Fitting a helical minibinder to a Staphylococcus lugdunensis protein

The surface at issue here, on an HTH domain-containing protein from Staphylococcus lugdunensis, is built from helices and the loops that follow them. The helices present leucine, valine, methionine and aromatic rings, while the loops add histidines and a glutamate.

The target sequence: MMIDRQLKLVQLFLNNQSSYLTSDEIATYLNVSNRTARNDIKIVNMSLLAELIISVKAKGYTLNTARYTIEDIEAALQRFSLQDSNHLVQLGYRLLMHHTIVTLTDLEQQFCFTKRELLDYLERLRMWCDKFEVDIHIKKEKVLL

The starting 63-residue minibinder: MTEEEREKYRRRIERYAKAIQYFLELVREAYRASGGKSDPELERIYREGQEKVEELQEAIDRQ

Predicted complex (target, then binder):
């Protein structure tokens, strides 16, 4: 699972193709510590494309253009965006199309979400359901409509 | 069933049907984000949502 800062990190490298960026430069751009910037790179390499951002001794970090074209990277970003939209749609479908009571634990297991991810998606769904006086709320670990 | 209970039930079904119709617009937005390419999962979800709305409208009509 990637957060917006990590997607911004990938875009930074796309905007600086064929360049090397130090940990300090990345950390400054993202407004984080050097440790956080290095952790963000690890998460991108685990979540988006393996070995996408590589470290070159004495130069810094760069895109692995020997392994991936820019088109490969842009396609991966597109698939991630579609996957996030699909998660919201699938969660909405589960809650709206079935009348069974469901718990937070049930939804975490069904969708393989962390509790934080699940609560974020539920809040996003609640905001647009409110327009129709359909209230999605949580009481004693149950998601209620 | 009293007339008050019947009307309360009807309004609840109507709100639920409207929420599903709005949800179908979210499915359309996801389809547009894919560049309009066929996605069998989104197509299935959209079709089932339409069927659910029809089912709820029929339930209202039976009241």
């Amino acid at each position: 699972m990637m957060i917006d800062r990590q997607l911004k990190l990938v875009q930074l490298f796309l905007n600086n193709q064929s360049s090397y960026l130090t940990s300090d430069e990345i950390a400054t751009y993202l407004n984080v510590s050097n440790r956080t910037a290095r952790n963000d790179i690890k998460i991108v390499n685990m979540s988006l494309l393996a070995e996408l951002i590589i470290s070159v001794k004495a130069k810094g970090y760069t895109l692995n253009t020997a392994r991936y074209t820019i088109e490969d990277i842009e396609a991966a970003l597109q698939r991630f965006s579609l996957q996030d939209s699909n998660h919201l749609v699938q969660l909405g479908y589960r809650l709206l199309m079935h009348h069974t009571i469901v718990t937070l634990t049930d939804l975490e297991q069904q969708f393989c979400f962390t509790k934080r991810e699940l609560l974020d998606y539920l809040e996003r769904l609640r905001m647009w359901c409110d327009k129709f006086e359909v209230d999605i709320h949580i009481k004693k670990e149950k998601v209620l409509l | 069933m009293t007339e008050e209970e019947r009307e309360k039930y009807r309004r609840r079904i109507e709100r639920y049907a409207k929420a599903i119709q709005y949800f179908l617009e979210l499915v359309r937005e996801a389809y547009r984000a894919s560049g309009g390419k066929s996605d069998p999962e989104l197509e299935r979800i959209y079709r089932e949502g339409q069927e659910k709305v029809e089912e709820l409208q029929e339930a209202i009509d039976r009241q």

All structures and binding effects described here were computed, and none was measured in an experiment. Each mutant was made from and compared with the best design so far, called the reference. Substitutions always belong to the binder, and residues numbered above 63 belong to the target.

The first mutant combined Tyr16His and Ser34Gln in the binder's first helix. The starting design had no reliably predicted position on the target, so neither original residue had assignable contacts. Computed binding stayed about level, and the placement remained uncertain.

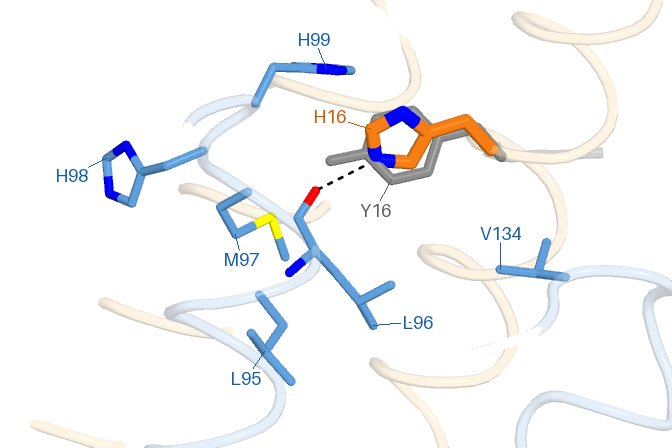
Tyr16His near target Leu96, Met97 and His99, with the old side chain in gray, the new one in orange and target residues in blue. Throughout, dashed lines are the polar contacts of just the one model drawn; some don't hold up in repeat predictions, and the text doesn't count them.

Next came Ala33Ser in the first helix and Glu48Arg in the second, both without known partners. The pair was expected neither to help nor to hurt. An added hydroxyl and a reversed charge left the binder without a clear site.

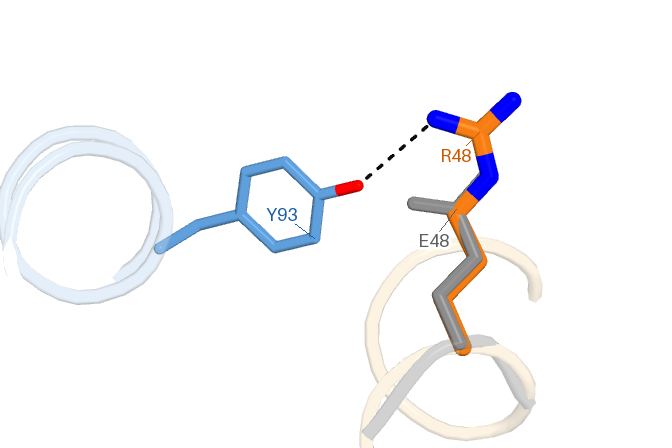
Glu48Arg beside target Tyr93.

Tyr16Phe and Leu26Ala removed a hydroxyl and shortened a hydrophobic side chain in the first helix, again with no contacts to go on. They made little difference to computed binding, and no dependable arrangement emerged.

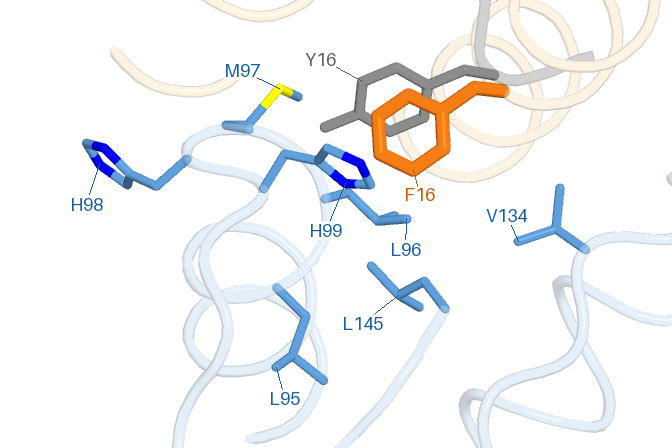
Tyr16Phe with target Leu96, Met97, His98 and His99.

The fourth mutant changed two first-helix neighbors of unknown role through Lys18Tyr and Ala19Lys. Computed binding held roughly steady. Adding a ring and shifting a positive charge along by one residue did not settle the binder.

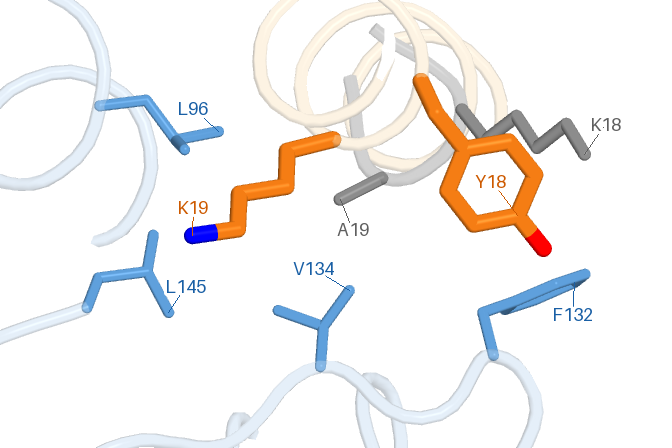
Lys18Tyr and Ala19Lys near target Leu96, Phe132 and Val134.

Ala33Phe in the first helix came with Leu42Val and Arg44Gln in the second, all at positions with undefined contacts. Computed binding went down, so the starting design remained the reference. With neither version placed reliably, contacts could not explain the decline.

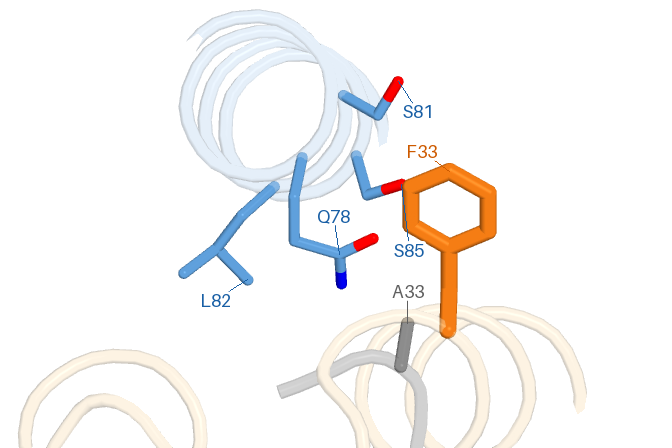
Ala33Phe near target Gln78, Leu82 and Ser85.

The sixth mutant carried Lys18Arg, Tyr22Ala and Ser34Gln, at first-helix positions with no established partners. Computed binding went up sharply, and this design became the reference. The binder now had a defined seat: Ala22 lay against target Phe132 and made a backbone hydrogen bond to Trp128, Gln34 met Leu82, and Arg18 grazed Phe132, Glu133 and Val134. Removing the bulky tyrosine may have let the helix approach the target's aromatic rings, although no substitution was tested alone.

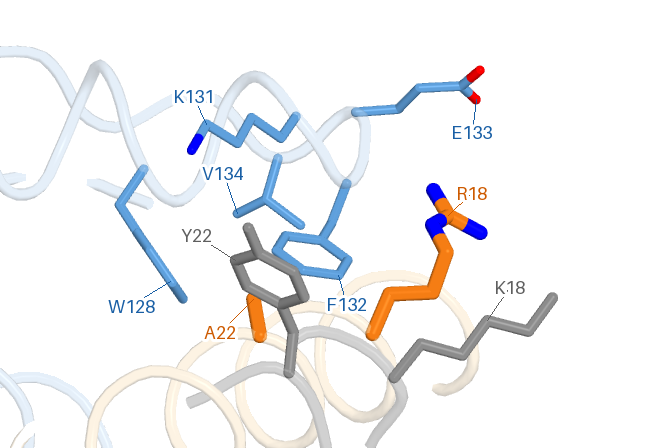
Tyr22Ala and Lys18Arg with target Trp128, Phe132 and Glu133.

Phe23Met, Glu25Asp and Ile45Phe followed. Phe23 had rested on target Val89, Gly92, Tyr93 and Leu96, Glu25 on Trp128 and Phe132, and the second helix's Ile45 on Val89 and Tyr93. The combination was expected to hurt badly, and the binder lost its defined position. Reshaping two side chains that shared Val89 and Tyr93 may have spoiled their fit, while aspartate offered less reach toward the rings.

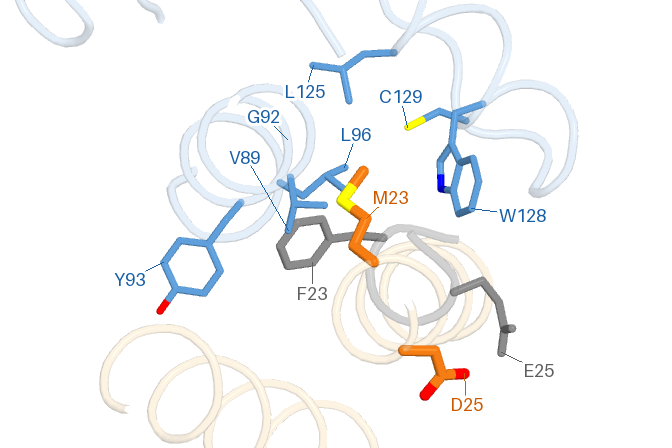
Phe23Met and Glu25Asp among target Val89, Tyr93, Leu96 and Trp128.

The eighth mutant paired Phe23Leu, at that same hydrophobic patch, with Ala33Gln, where alanine had made a backbone hydrogen bond to target Gln78. A large rise in computed binding made it the reference. Leu23 contacted Gly92, Tyr93, Leu96 and Met97, and Gln33 hydrogen-bonded to Ser85. Elsewhere, Arg18 gained a bond to the Phe132 backbone and Leu26 reached Val89, while Tyr16 lost its bond to Leu96. A smaller hydrophobe and a longer polar side chain may together have let the helix seat better.

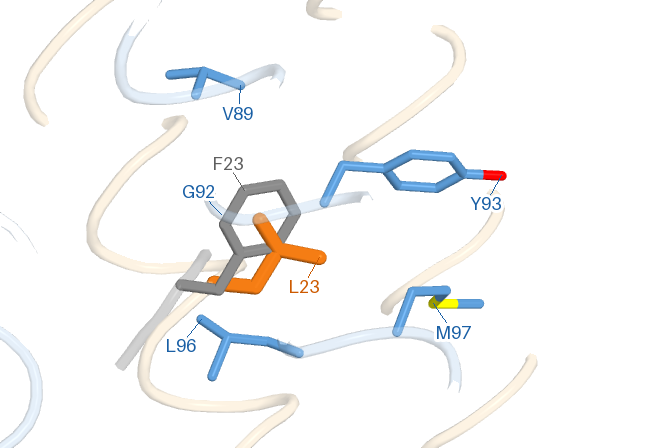
Phe23Leu against target Gly92, Tyr93, Leu96 and Met97.

Ile20Leu and Glu25Arg altered first-helix residues that touched target Met97 and Phe132, respectively. Computed binding fell steeply. Both new side chains kept those partners, and although Leu23 lost Met97, other contacts appeared. The contacts did not account for so large a drop.

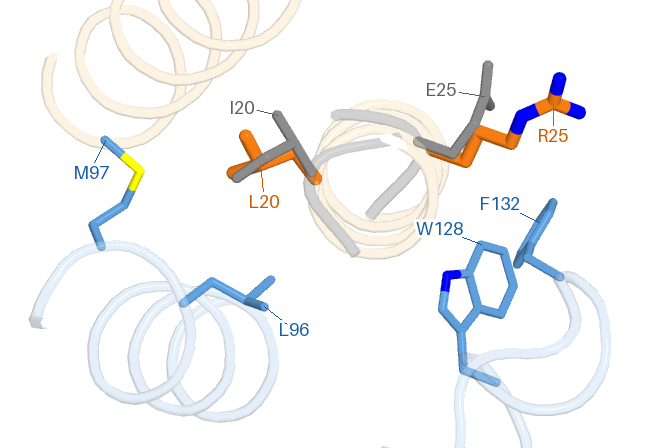
Ile20Leu and Glu25Arg with target Met97, Trp128 and Phe132.

The tenth mutant combined Leu26Gln, Glu29Leu and Asp39Glu. Leu26 had nestled among target Leu88, Val89 and Trp128, Glu29 had leaned on Trp128, and Asp39, in the binder's loop, had just reached Asn86. These changes were expected to hurt severely, and the complex could no longer be modelled with confidence. Putting a polar amide into hydrophobic surroundings at position 26 was a plausible cause, though the other substitutions could have contributed.

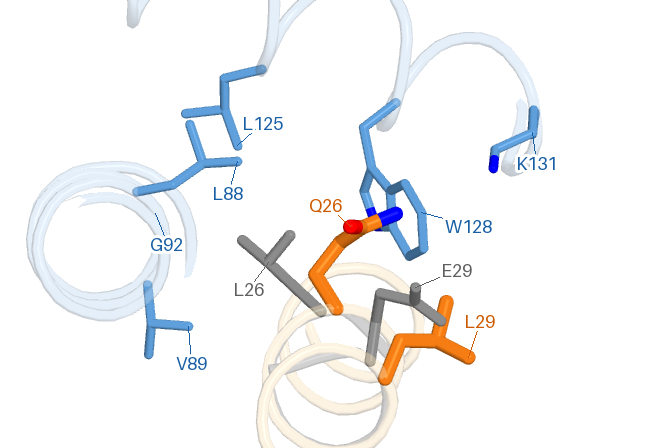
Leu26Gln and Glu29Leu, overlaid on the earlier design's pose, near target Leu88, Val89 and Trp128.

Gln21Phe and Ala30Leu enlarged two first-helix residues in light contact with the target, Gln21 at Phe132 and Ala30 at Ser85 and Val89. Computed binding went down. Both replacements pressed more fully against those partners, but Gln33 lost its hydrogen bond to Ser85 and Leu23 left Met97. The extra bulk may have displaced more useful interactions.

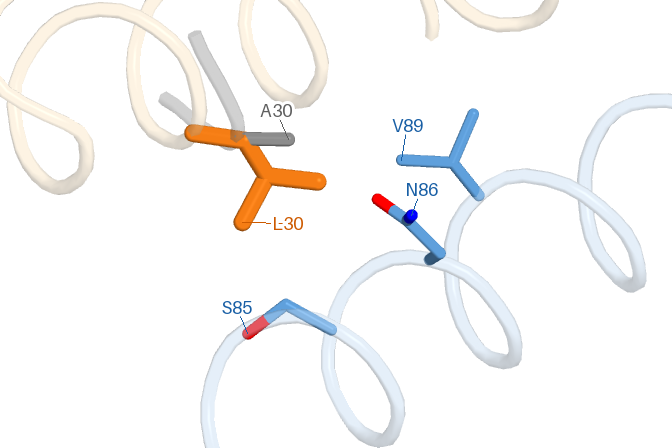
Ala30Leu beside target Ser85, Asn86 and Val89.

In the twelfth mutant, Ala19Val changed a residue lying on target Leu96, and Leu23Lys changed the one covering Gly92, Tyr93, Leu96 and Met97. The loss in computed binding was large, and no trustworthy placement survived. Burying a charge in that patch was probably costly, and branched valine may have crowded the interface.

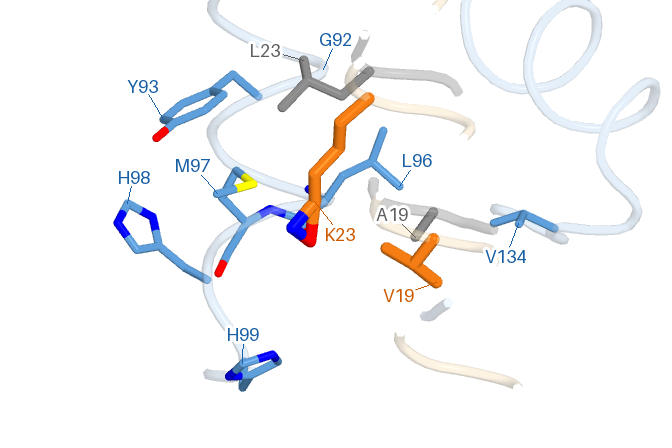
Leu23Lys and Ala19Val near target Gly92, Tyr93, Leu96 and Met97.

Ile20Pro and Ile45Ser replaced one isoleucine touching target Met97 and another touching Val89 and Tyr93. Together they were expected to hurt greatly. Pro20 and Ser45 only brushed those partners, and Arg18 traded its bond to the Phe132 backbone for a salt bridge with Glu133. Lost hydrophobic contact on both helices probably mattered, as might proline's tendency to distort a helix.

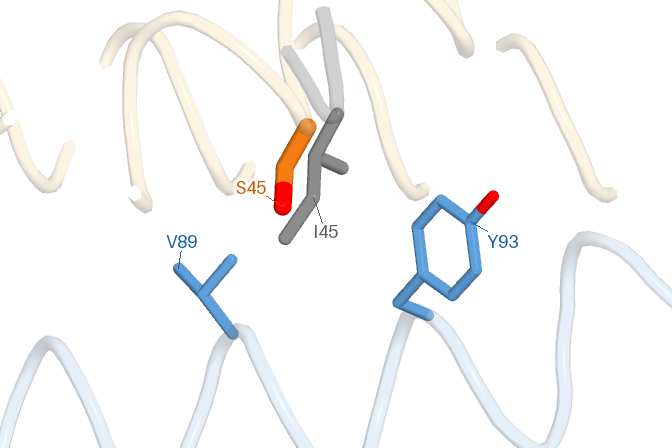
Ile45Ser opposite target Val89 and Tyr93.

Leu23Ala and Leu26Thr changed the leucine on the target patch around Tyr93 and the leucine among Leu88, Val89 and Trp128. Computed binding dropped far below the reference, and the binder's position became uncertain. The shorter side chains likely left too much hydrophobic surface unfilled.

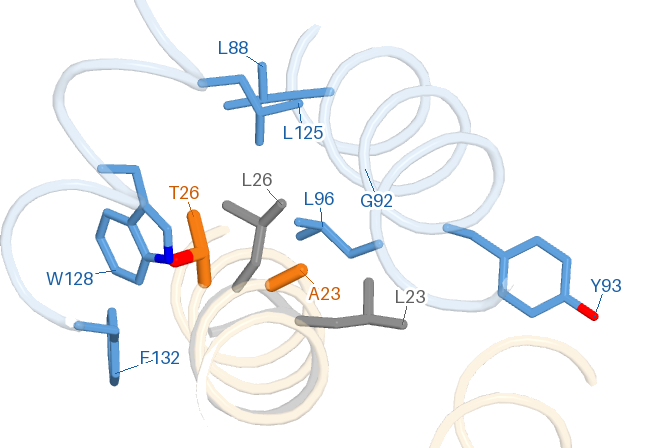
Leu23Ala and Leu26Thr, overlaid on the earlier design's pose, with target Leu88, Tyr93, Leu96 and Trp128.

The fifteenth mutant joined Tyr16His with Ala19Gly. Tyr16 had hydrogen-bonded to the backbone of target Met97 and touched His99, while Ala19 had rested on Leu96. Computed binding went up, and both substitutions entered the reference. His16 bonded to the backbones of Leu96 and Met97 and lay against His98 and His99, while Gly19 only skimmed Leu96 and Val134. Arg18 added a bond to the Glu133 backbone and Glu25 reached Trp128, though Leu23 lost Leu96 and Met97. The smaller residues may have brought this end of the helix closer to the target's loops. Tyr16His had also been part of the neutral first mutant, so any benefit may have required Gly19 or an already seated binder.

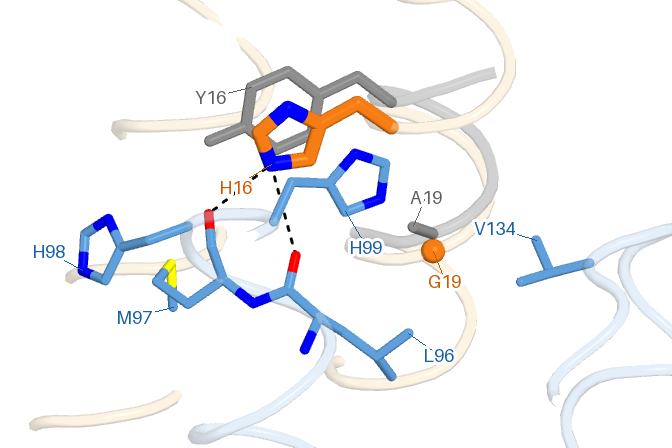
Tyr16His and Ala19Gly with target Leu96, Met97, His98 and His99.

Ile20Leu was then paired with Leu26Phe. Ile20 had contacted target Met97, and Leu26 had contacted Leu88 and Trp128. The pair was expected to hurt substantially, and the predicted arrangement became unreliable. Phenylalanine may have been too large for the space, but Ile20Leu had now appeared in two steep declines and was also suspect.

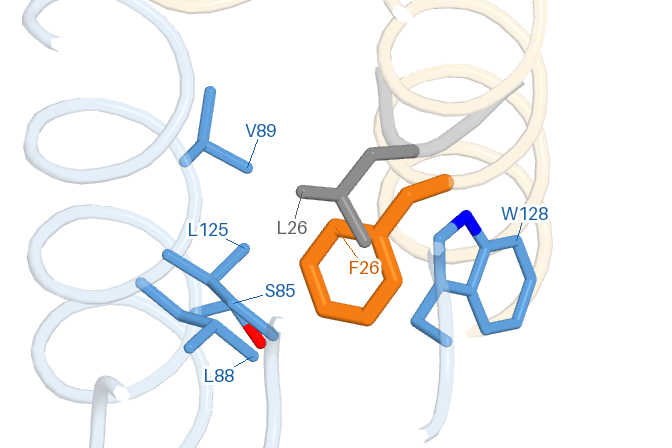
Leu26Phe among target Leu88, Val89 and Trp128.

The best design overall was the fifteenth mutant, with a confidently modelled interface and computed binding far above the start. It carried Tyr16His, Lys18Arg, Ala19Gly, Tyr22Ala, Phe23Leu, Ala33Gln and Ser34Gln.

Its sequence: MTEEEREKYRRRIERHARGIQALLELVREAYRQQGGKSDPELERIYREGQEKVEELQEAIDRQ

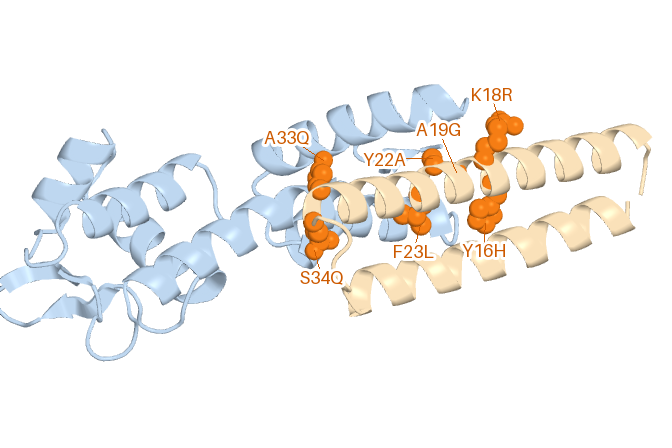
The final complex, with the target in pale blue, the binder in pale orange and side chains that differ from the start as orange spheres.

For this target, the predictions favored a center of medium-sized aliphatic side chains: binder Leu23 on Gly92 and Tyr93, Leu26 on Leu88 and Trp128, Ile20 on Met97, and Ile45 on Val89 and Tyr93. They favored small residues where the helix passed close, with alanine at 22 beside Trp128 and Phe132 and glycine at 19. Hydrogen-bonding side chains framed this center, with His16 and Arg18 reaching the target's backbone and Gln33 reaching Ser85. Gln21, Glu25 and Glu29 lined the rings of Phe132 and Trp128, while Leu42, Glu48 and Lys52 added support from the second helix.

The predictions disfavored combinations that put charge at 23 or polarity at 26 or 45, shortened the central leucines, replaced Ile20 or Glu25, or added bulk at 21, 26, 30 or 45. Because every mutant changed at least two residues, these preferences are firmer for the combinations than for any single position.